This site on a DUF433 domain-containing protein from Nocardia poses a problem of mixed chemistry. Leucines and a tyrosine lie among charged side chains and polar loops, so a binder has to cover nonpolar surface while compensating the polar groups it takes away from water.

The target sequence is: MSHLHRITIDPTICNGTPVITGTHYPVALIIDLLRSGLTPTELLTDHPTLTRPDLVAALRRHRPRPHKGPHQFPHTRT

The starting binder, a 72-residue pair of helices, is: MTRAERLRAEIRRLKRIIARLKGHVVDLEREVAKGGISRAARRDLQDFARRLKIQIRKSQRELREAEAELAQ

Predicted starting complex, target first:
């Protein structure tokens, strides 16, 4: 839950797709880079404005757990 | 799963991720062209597009290697 302040959804940034707070780095791109085999170390080295907690937040936001919880994406409910 | 089935699955996965990364490059370039972003934000998006292109080339090499392995 506290990780979610590391992710910003703003309609004026990347058409409202989630980005890492304080950056224009879309979460979906980070996830797809990691899925392509880029390591977290390589990503953080190349982009020093990102932090390891930012990557953890992206992974938790983007990859729903198989656990049966009452909600999976708390931001998107009204 | 046999070795050949595993290689074919990896080839399909690599083709899919390469296509997704290429789509991300297009989306980033569209965001830059749209305008209304700071110079710093433009630089961040362009740096990220460069990283995506590097990763696309790496994944394309892995794809060719998997295809060559399957052909043996």
């Amino acid at each position: 839950m506290s990780h979610l302040h590391r992710i910003t959804i703003d309609p004026t940034i990347c058409n409202g797709t989630p980005v890492i707070t304080g950056t224009h780095y879309p979460v979906a791109l980070i996830i797809d880079l990691l899925r392509s085999g880029l390591t977290p170390t390589e990503l953080l080295t190349d982009h020093p404005t990102l932090t390891r907690p930012d990557l953890v937040a992206a992974l938790r936001r983007h990859r729903p757990r198989p656990h049966k919880g009452p909600h999976q994406f708390p931001h998107t409910r009204t | 799963m046999t070795r050949a089935e595993r290689l074919r699955a990896e080839i399909r996965r690599l083709k899919r991720i390469i296509a997704r990364l290429k789509g991300h490059v297009v989306d980033l370039e569209r965001e830059v062209a749209k305008g209304g972003i700071s110079r710093a934000a433009r630089r961040d998006l362009q740096d990220f597009a460069r990283r995506l292109k590097i990763q696309i080339r790496k994944s394309q090499r892995e794809l060719r290697e998997a295809e060559a392995e399957l052909a043996q």

All structures and effects described here are computed predictions, and none has been tested experimentally. Each variant is built on the baseline, the best design so far, and its substitutions carry forward only if it improves on that design.

## Variant 1: I17E, E31L, Q55V

Binder I17 rests against target D32 and S36, E31 hydrogen-bonds to the target's C14 backbone, and Q55 bonds to target S36. The binder with I17E, E31L and Q55V is predicted to be far weaker than the baseline. No reliable pose emerges. A new acid beside target D32 and lost hydrogen bonds are plausible causes, but cannot be separated.

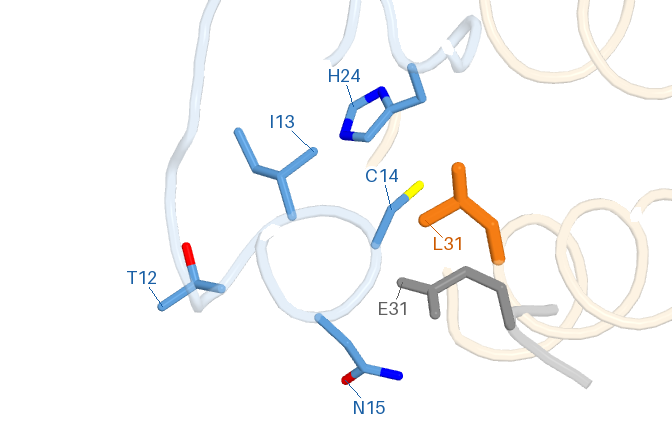
E31L near target C14, N15 and H24, with the old side chain gray, the new one orange and target residues blue. Each close-up shows one of several predicted models, with close polar atoms joined by dashes; some don't hold up in repeat predictions, and the text doesn't count them.

## Variant 2: R13E, L45Q

Binder R13 grazes target R35, and L45 lies against target H24. With R13E and L45Q, the variant is expected to bind about the same. E13 meets target H67, while Q45 contacts target H24 and Y25 and bonds to the H24 backbone. That bond may offset the cost of a more polar side chain.

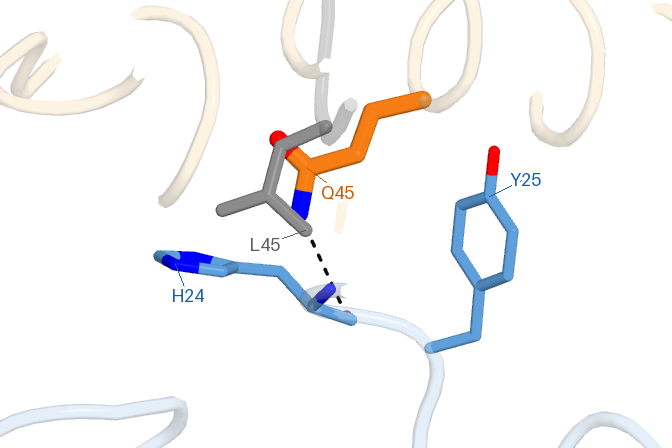
L45Q beside target H24 and Y25.

## Variant 3: L21G, L28P, F48K

Binder L21 touches target D32 and L33, L28 touches target L29, and F48 spans target Y25, L29, L33, L43 and H47. With L21G, L28P and F48K, predicted binding gets much worse. The binder cannot be placed with confidence. Glycine and proline probably destabilize the first helix, while lysine brings charge to a largely nonpolar patch.

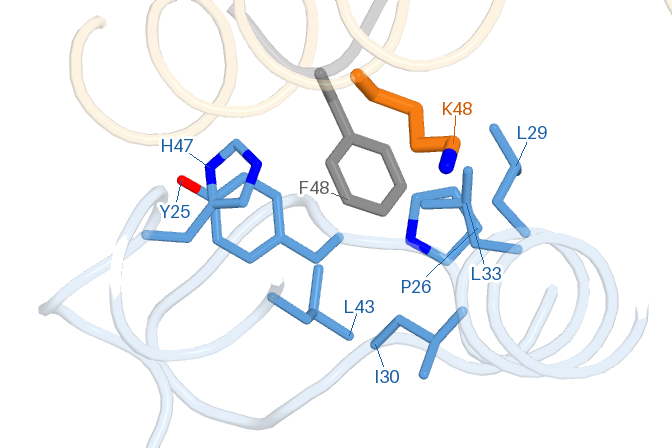
F48K laid onto the baseline pose, among target Y25, L29, L33 and H47.

## Variant 4: K34Q

Binder K34 hydrogen-bonds to target N15. The K34Q binder is predicted to be comparable to the baseline. Glutamine makes no lasting contact, though binder D44 gains a bond to target Y25. The lysine's bond seems dispensable.

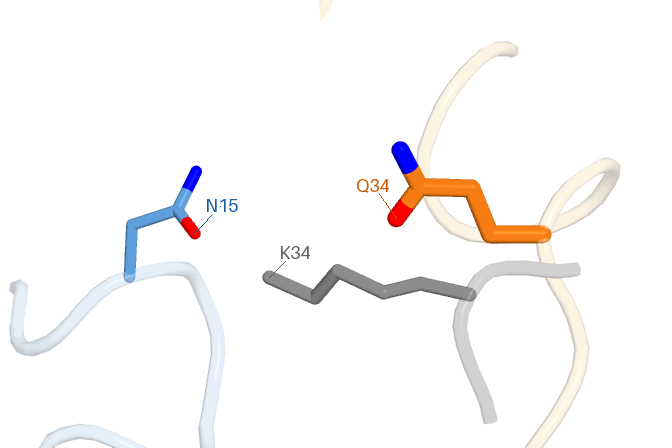
K34Q beside target N15.

## Variant 5: R51F

Binder R51 leans on target L38 and forms a salt bridge with target D46. The R51F variant is modelled as binding about equally well. The ring contacts target L33, L38, D46 and H47, and binder Q55 loses a bond to target S36. Broader packing apparently balances the lost polar interactions.

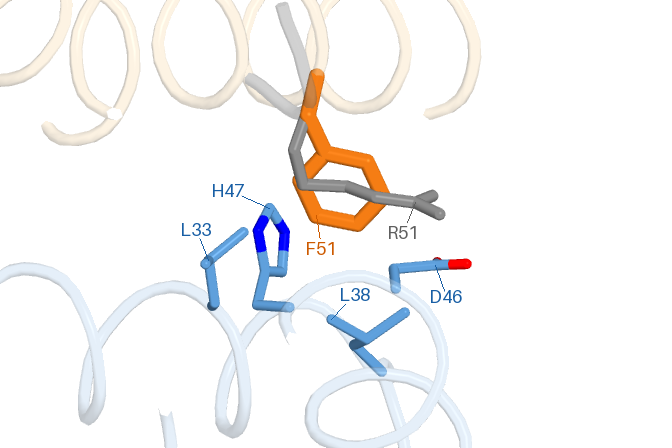
R51F among target L33, L38, D46 and H47.

## Variant 6: D44F

Binder D44 sits against target Y25. With D44F, computed binding gets worse. Phenylalanine keeps that contact and reaches target T49, so the contacts alone do not explain the drop. A large nonpolar ring may suit this partly polar edge poorly.

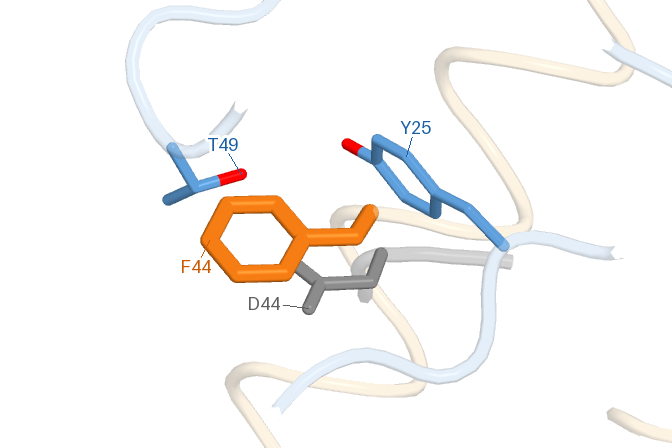
D44F beside target Y25 and T49.

## Variant 7: K15E

Binder K15 has no persistent contact with the target. The K15E binder is predicted to match the baseline. Glutamate also stays clear of the target, which is probably why the charge reversal matters so little.

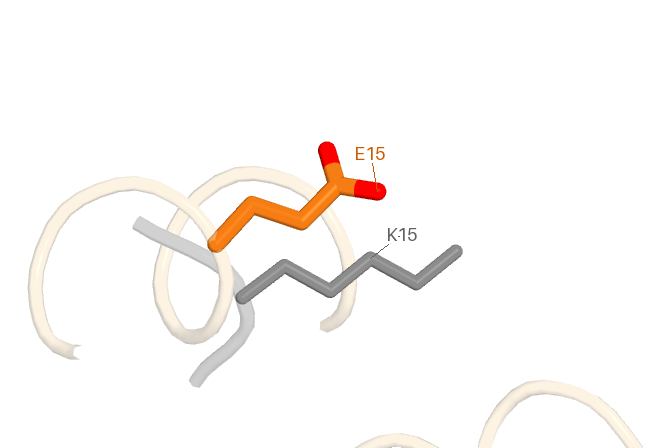
K15E, with no target residue close enough to draw.

## Variant 8: R20K

Binder R20 forms a salt bridge with target D32, close to the positive charge of target R35. The R20K variant is expected to bind about the same. Lysine stays near both but loses the bridge, while binder D44 gains a bond to target Y25. The bridge itself appears optional when a positive side chain remains.

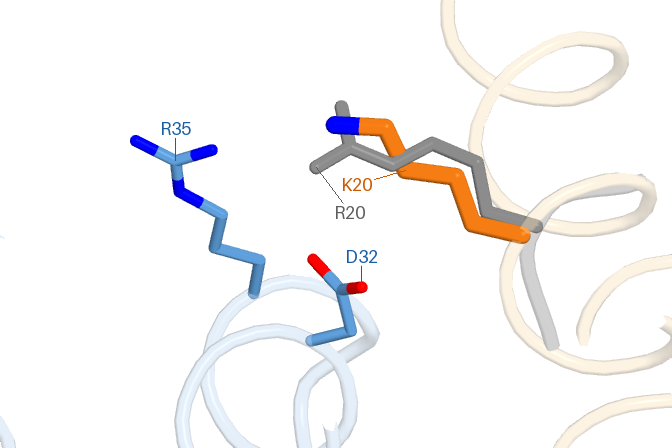
R20K near target D32 and R35.

## Variant 9: A40K, Q55L

Binder A40 has no regular partner, whereas Q55 contacts target L33, S36 and L38 and hydrogen-bonds to that serine. With A40K and Q55L, predicted binding gets much better, and both enter the baseline. K40 bonds to target T49, L55 only brushes target L33 and S36, and binder R51 gains a bond to the target's D46 backbone. The new bonds may help, as may leucine's helix preference and lower cost of shedding water, but neither substitution is tested alone.

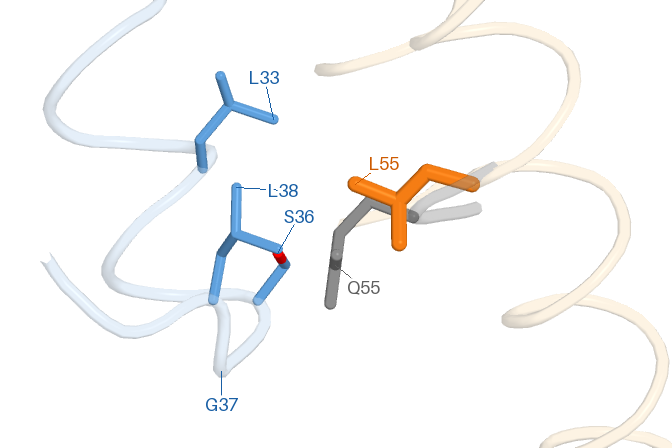
Q55L near target L33, S36 and L38.

## Variant 10: R20H, H24D, S59D

Binder R20 and H24 both bond to target D32, the histidine also covering target A28 and L29. Binder S59 makes no steady contact. The binder with R20H, H24D and S59D is predicted to be far weaker. It has no dependable pose, plausibly because target D32 loses its original partners and faces another carboxylate.

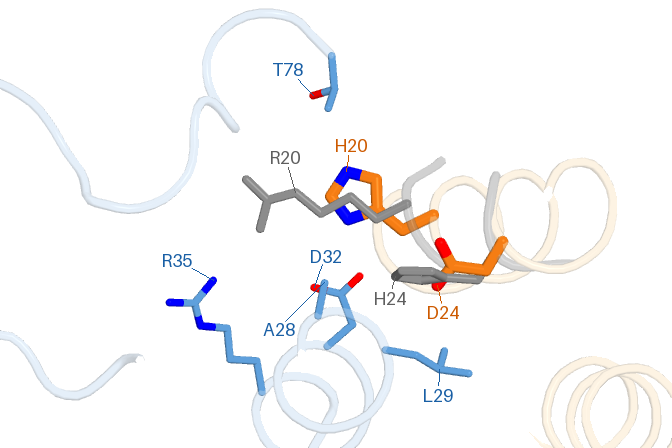
H24D and R20H near target A28, L29, D32 and R35.

## Variant 11: L21Y, L28I, E31Y

Binder L21 now only skims target D32 and L33, L28 contacts target P26 and L29, and E31 holds the target's C14 backbone. The L21Y, L28I and E31Y variant is computed to bind far worse. No convincing complex forms. Losing the glutamate's bond or crowding the interface with tyrosines could be responsible.

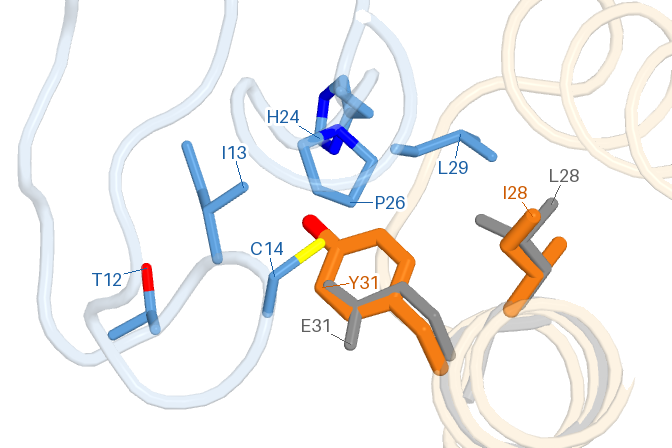
E31Y and L28I laid onto the baseline pose, near target C14, H24, P26 and L29.

## Variant 12: R16W

Binder R16 has no stable target contact in this baseline. With R16W, predicted binding gets better, and tryptophan is carried forward. It lies against target R35, and binder R20 no longer sits close to that like charge. An electron-rich indole is a good partner for arginine, which likely accounts for the gain.

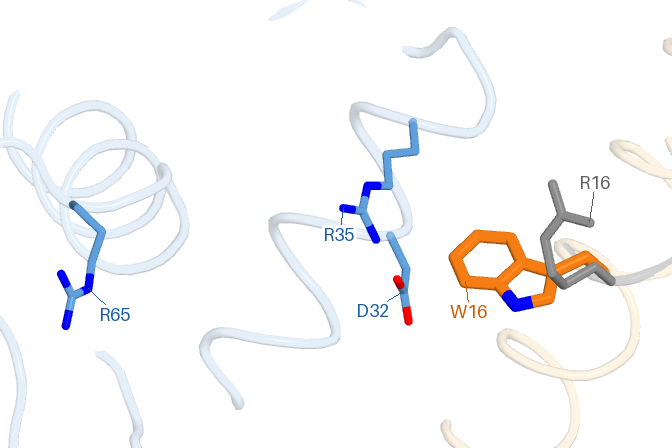
R16W near target D32, R35 and R65.

## Variant 13: H24A, K40H, D44I

Binder H24 covers target A28 and L29 and bonds to target D32. Binder K40 and D44 both bond to target T49. The binder with H24A, K40H and D44I is predicted to be far weaker. Its placement is uncertain, perhaps because polar anchors on both helices change at once.

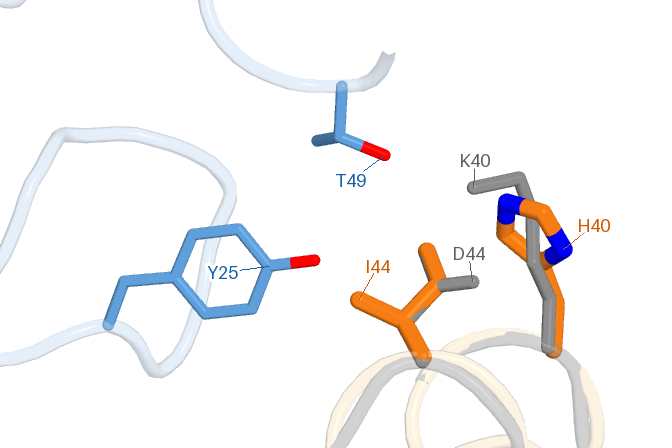
D44I and K40H laid onto the baseline pose, beside target Y25 and T49.

## Variant 14: L21A

Binder L21 makes only glancing contact with target L33. The L21A variant is expected to bind far worse. Alanine has no steady partner, and contacts shift elsewhere: binder K34 bonds to target N15, while binder K40 and D44 lose target T49. Bulk here probably helps seat the helices, a role its direct contacts understate.

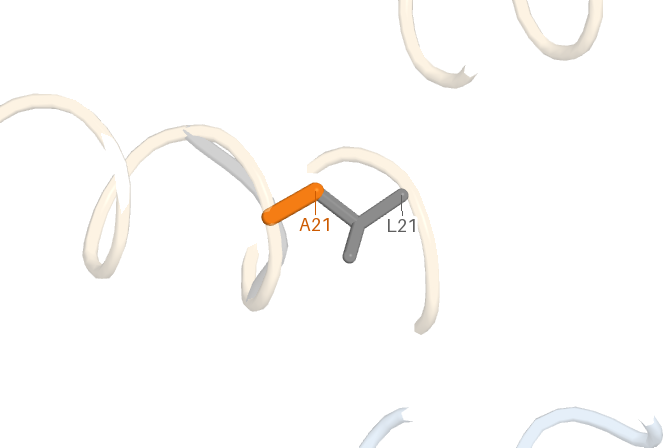
L21A, with the old binder laid onto the new pose and no target residue near enough to draw.

## Variant 15: W16F, L28F

Binder W16 rests on target R35, and L28 on target L29. With W16F and L28F, modelled binding gets worse. F16 scarcely reaches the arginine, F28 contacts target P26 and L29, and binder K40 loses its bond to target T49. The smaller ring at 16 is a plausible cause, though added bulk at 28 could contribute.

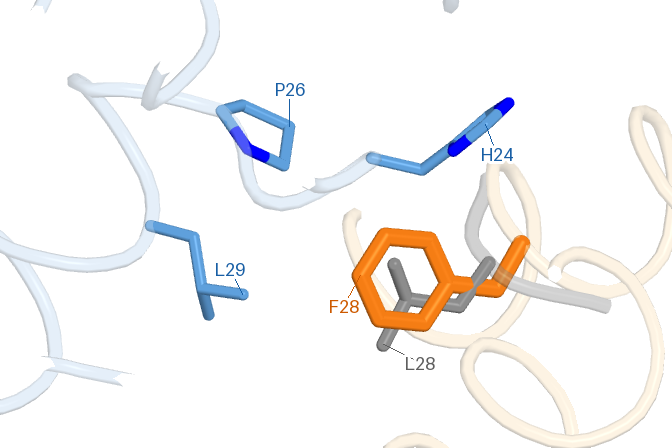
L28F near target H24, P26 and L29.

## Variant 16: D44N

Binder D44 touches target Y25 and hydrogen-bonds to target T49. The D44N binder is predicted to be on a par with the baseline. Asparagine keeps both interactions, although binder K40 loses its bond. Size and hydrogen bonding seem to matter more than charge at 44.

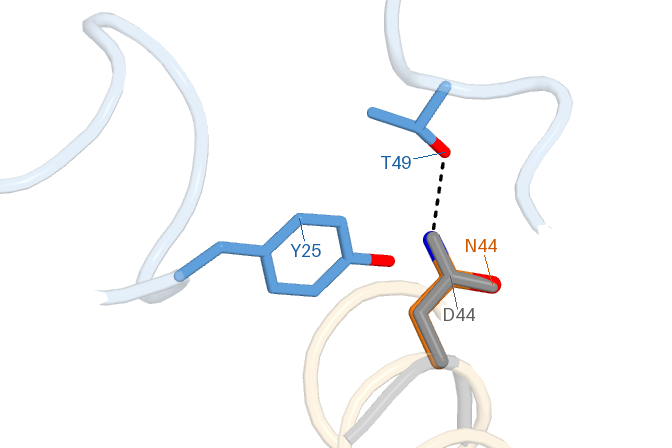
D44N beside target Y25 and T49, with the old binder laid onto the new pose.

## Variant 17: E31A

Binder E31 hydrogen-bonds to the target's C14 backbone and to target H24, nestling against both residues. The E31A variant is computed to bind far worse. Alanine holds neither, suggesting that the glutamate anchors the binder to these loop residues. That also fits variants 1 and 11, which replace it.

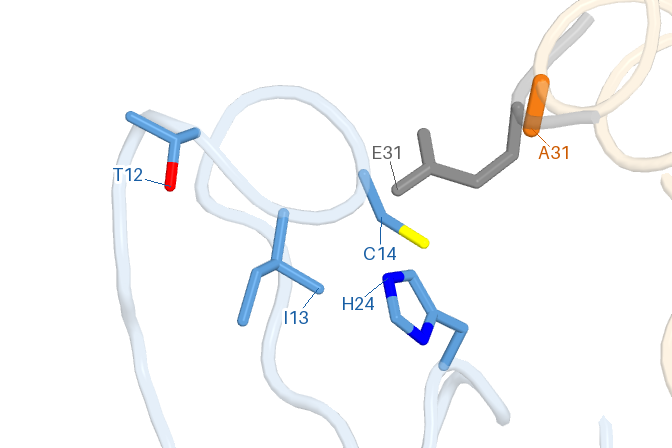
E31A near target T12, I13, C14 and H24.

## Variant 18: D44N, L55R

Binder D44 engages target Y25 and T49, while L55 lightly touches target L33 and S36. With D44N and L55R, predicted binding stays about where it was. N44 keeps its bond to target T49, binder K40 loses its own, and R55 lies along target L38. Arginine's long aliphatic stem may stand in for leucine.

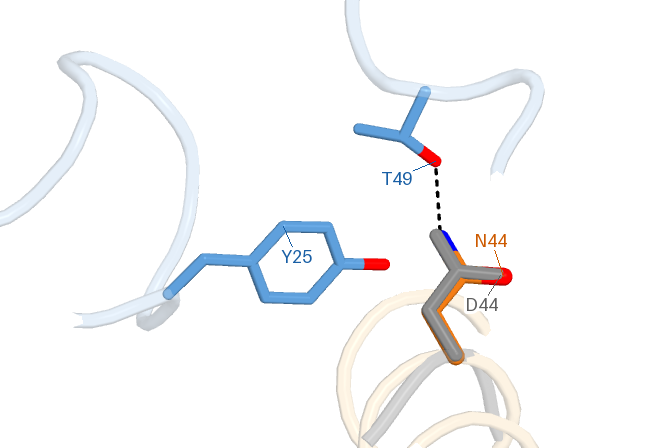
D44N near target Y25 and T49, with the old binder laid onto this variant's pose.

## Variant 19: L21F, K22Q, L55R

Binder L21 and L55 both graze target L33, the latter also target S36, and binder K22 has no regular partner. The binder with L21F, K22Q and L55R is predicted to be stronger and becomes the baseline. F21 contacts target D32, L33 and S36, R55 touches target L38 and forms a salt bridge with target D46, and Q22 stays uninvolved. Binder R13 and W16 also reach target S36. Since L55R brings no gain in variant 18, fuller packing at 21 is an attractive explanation, but no variant isolates it.

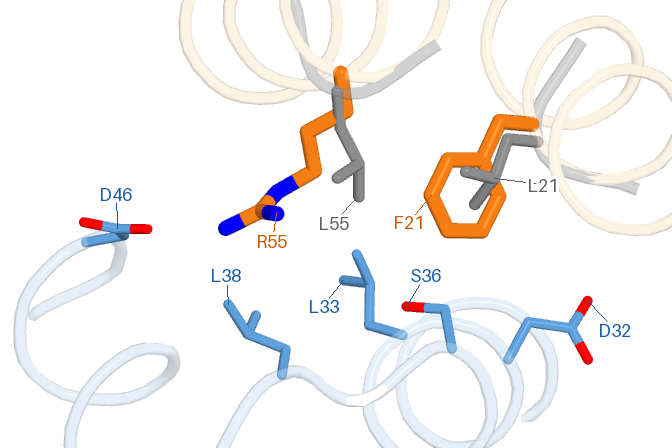
L21F and L55R among target D32, L33, S36, L38 and D46.

## The overall best design

Variant 19 carries R16W, L21F, K22Q, A40K and Q55R relative to the start. It has a confidently modelled interface and is predicted to bind far better than the starting binder.

Its sequence is: MTRAERLRAEIRRLKWIIARFQGHVVDLEREVAKGGISRKARRDLQDFARRLKIRIRKSQRELREAEAELAQ

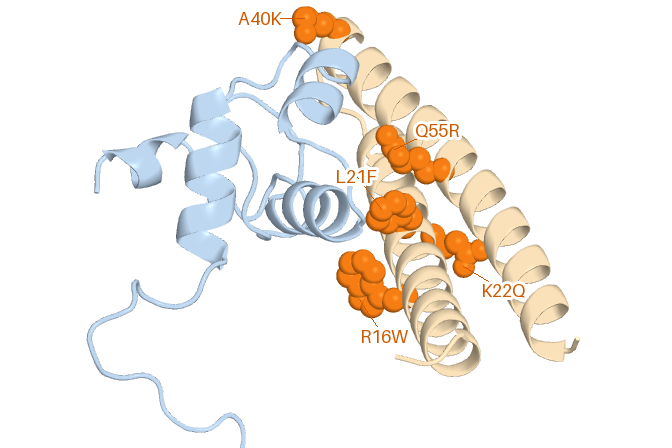
The final complex, with the target pale blue, the binder pale orange and side chains that differ from the start as orange spheres.

## What this target wants

The predictions favor a nonpolar center held by polar anchors. Binder F21, L28, L45, F48 and L52 cover the surface around target Y25, L29 and L33. The clearest single-substitution evidence supports bulk at 21, glutamate at 31 for target C14 and H24, and tryptophan at 16 against target R35. Binder H24 and R20 pair with target D32, and R51 and R55 with target D46, although the importance of binder H24 and F48 is inferred only from contacts and combined substitutions.

Near target T49, the models prefer a small hydrogen-bonding residue at 44. Binder K40 arrives with a large predicted gain, yet its bond can be lost at little cost. Binder positions 15, 34 and 51 tolerate the substitutions tried. The predictions argue against shrinking 21, stripping the carboxylate from 31, or placing a large nonpolar group at 44. Less directly, they also disfavor acids facing target D32, charge in the nonpolar center, and glycine or proline within the first helix.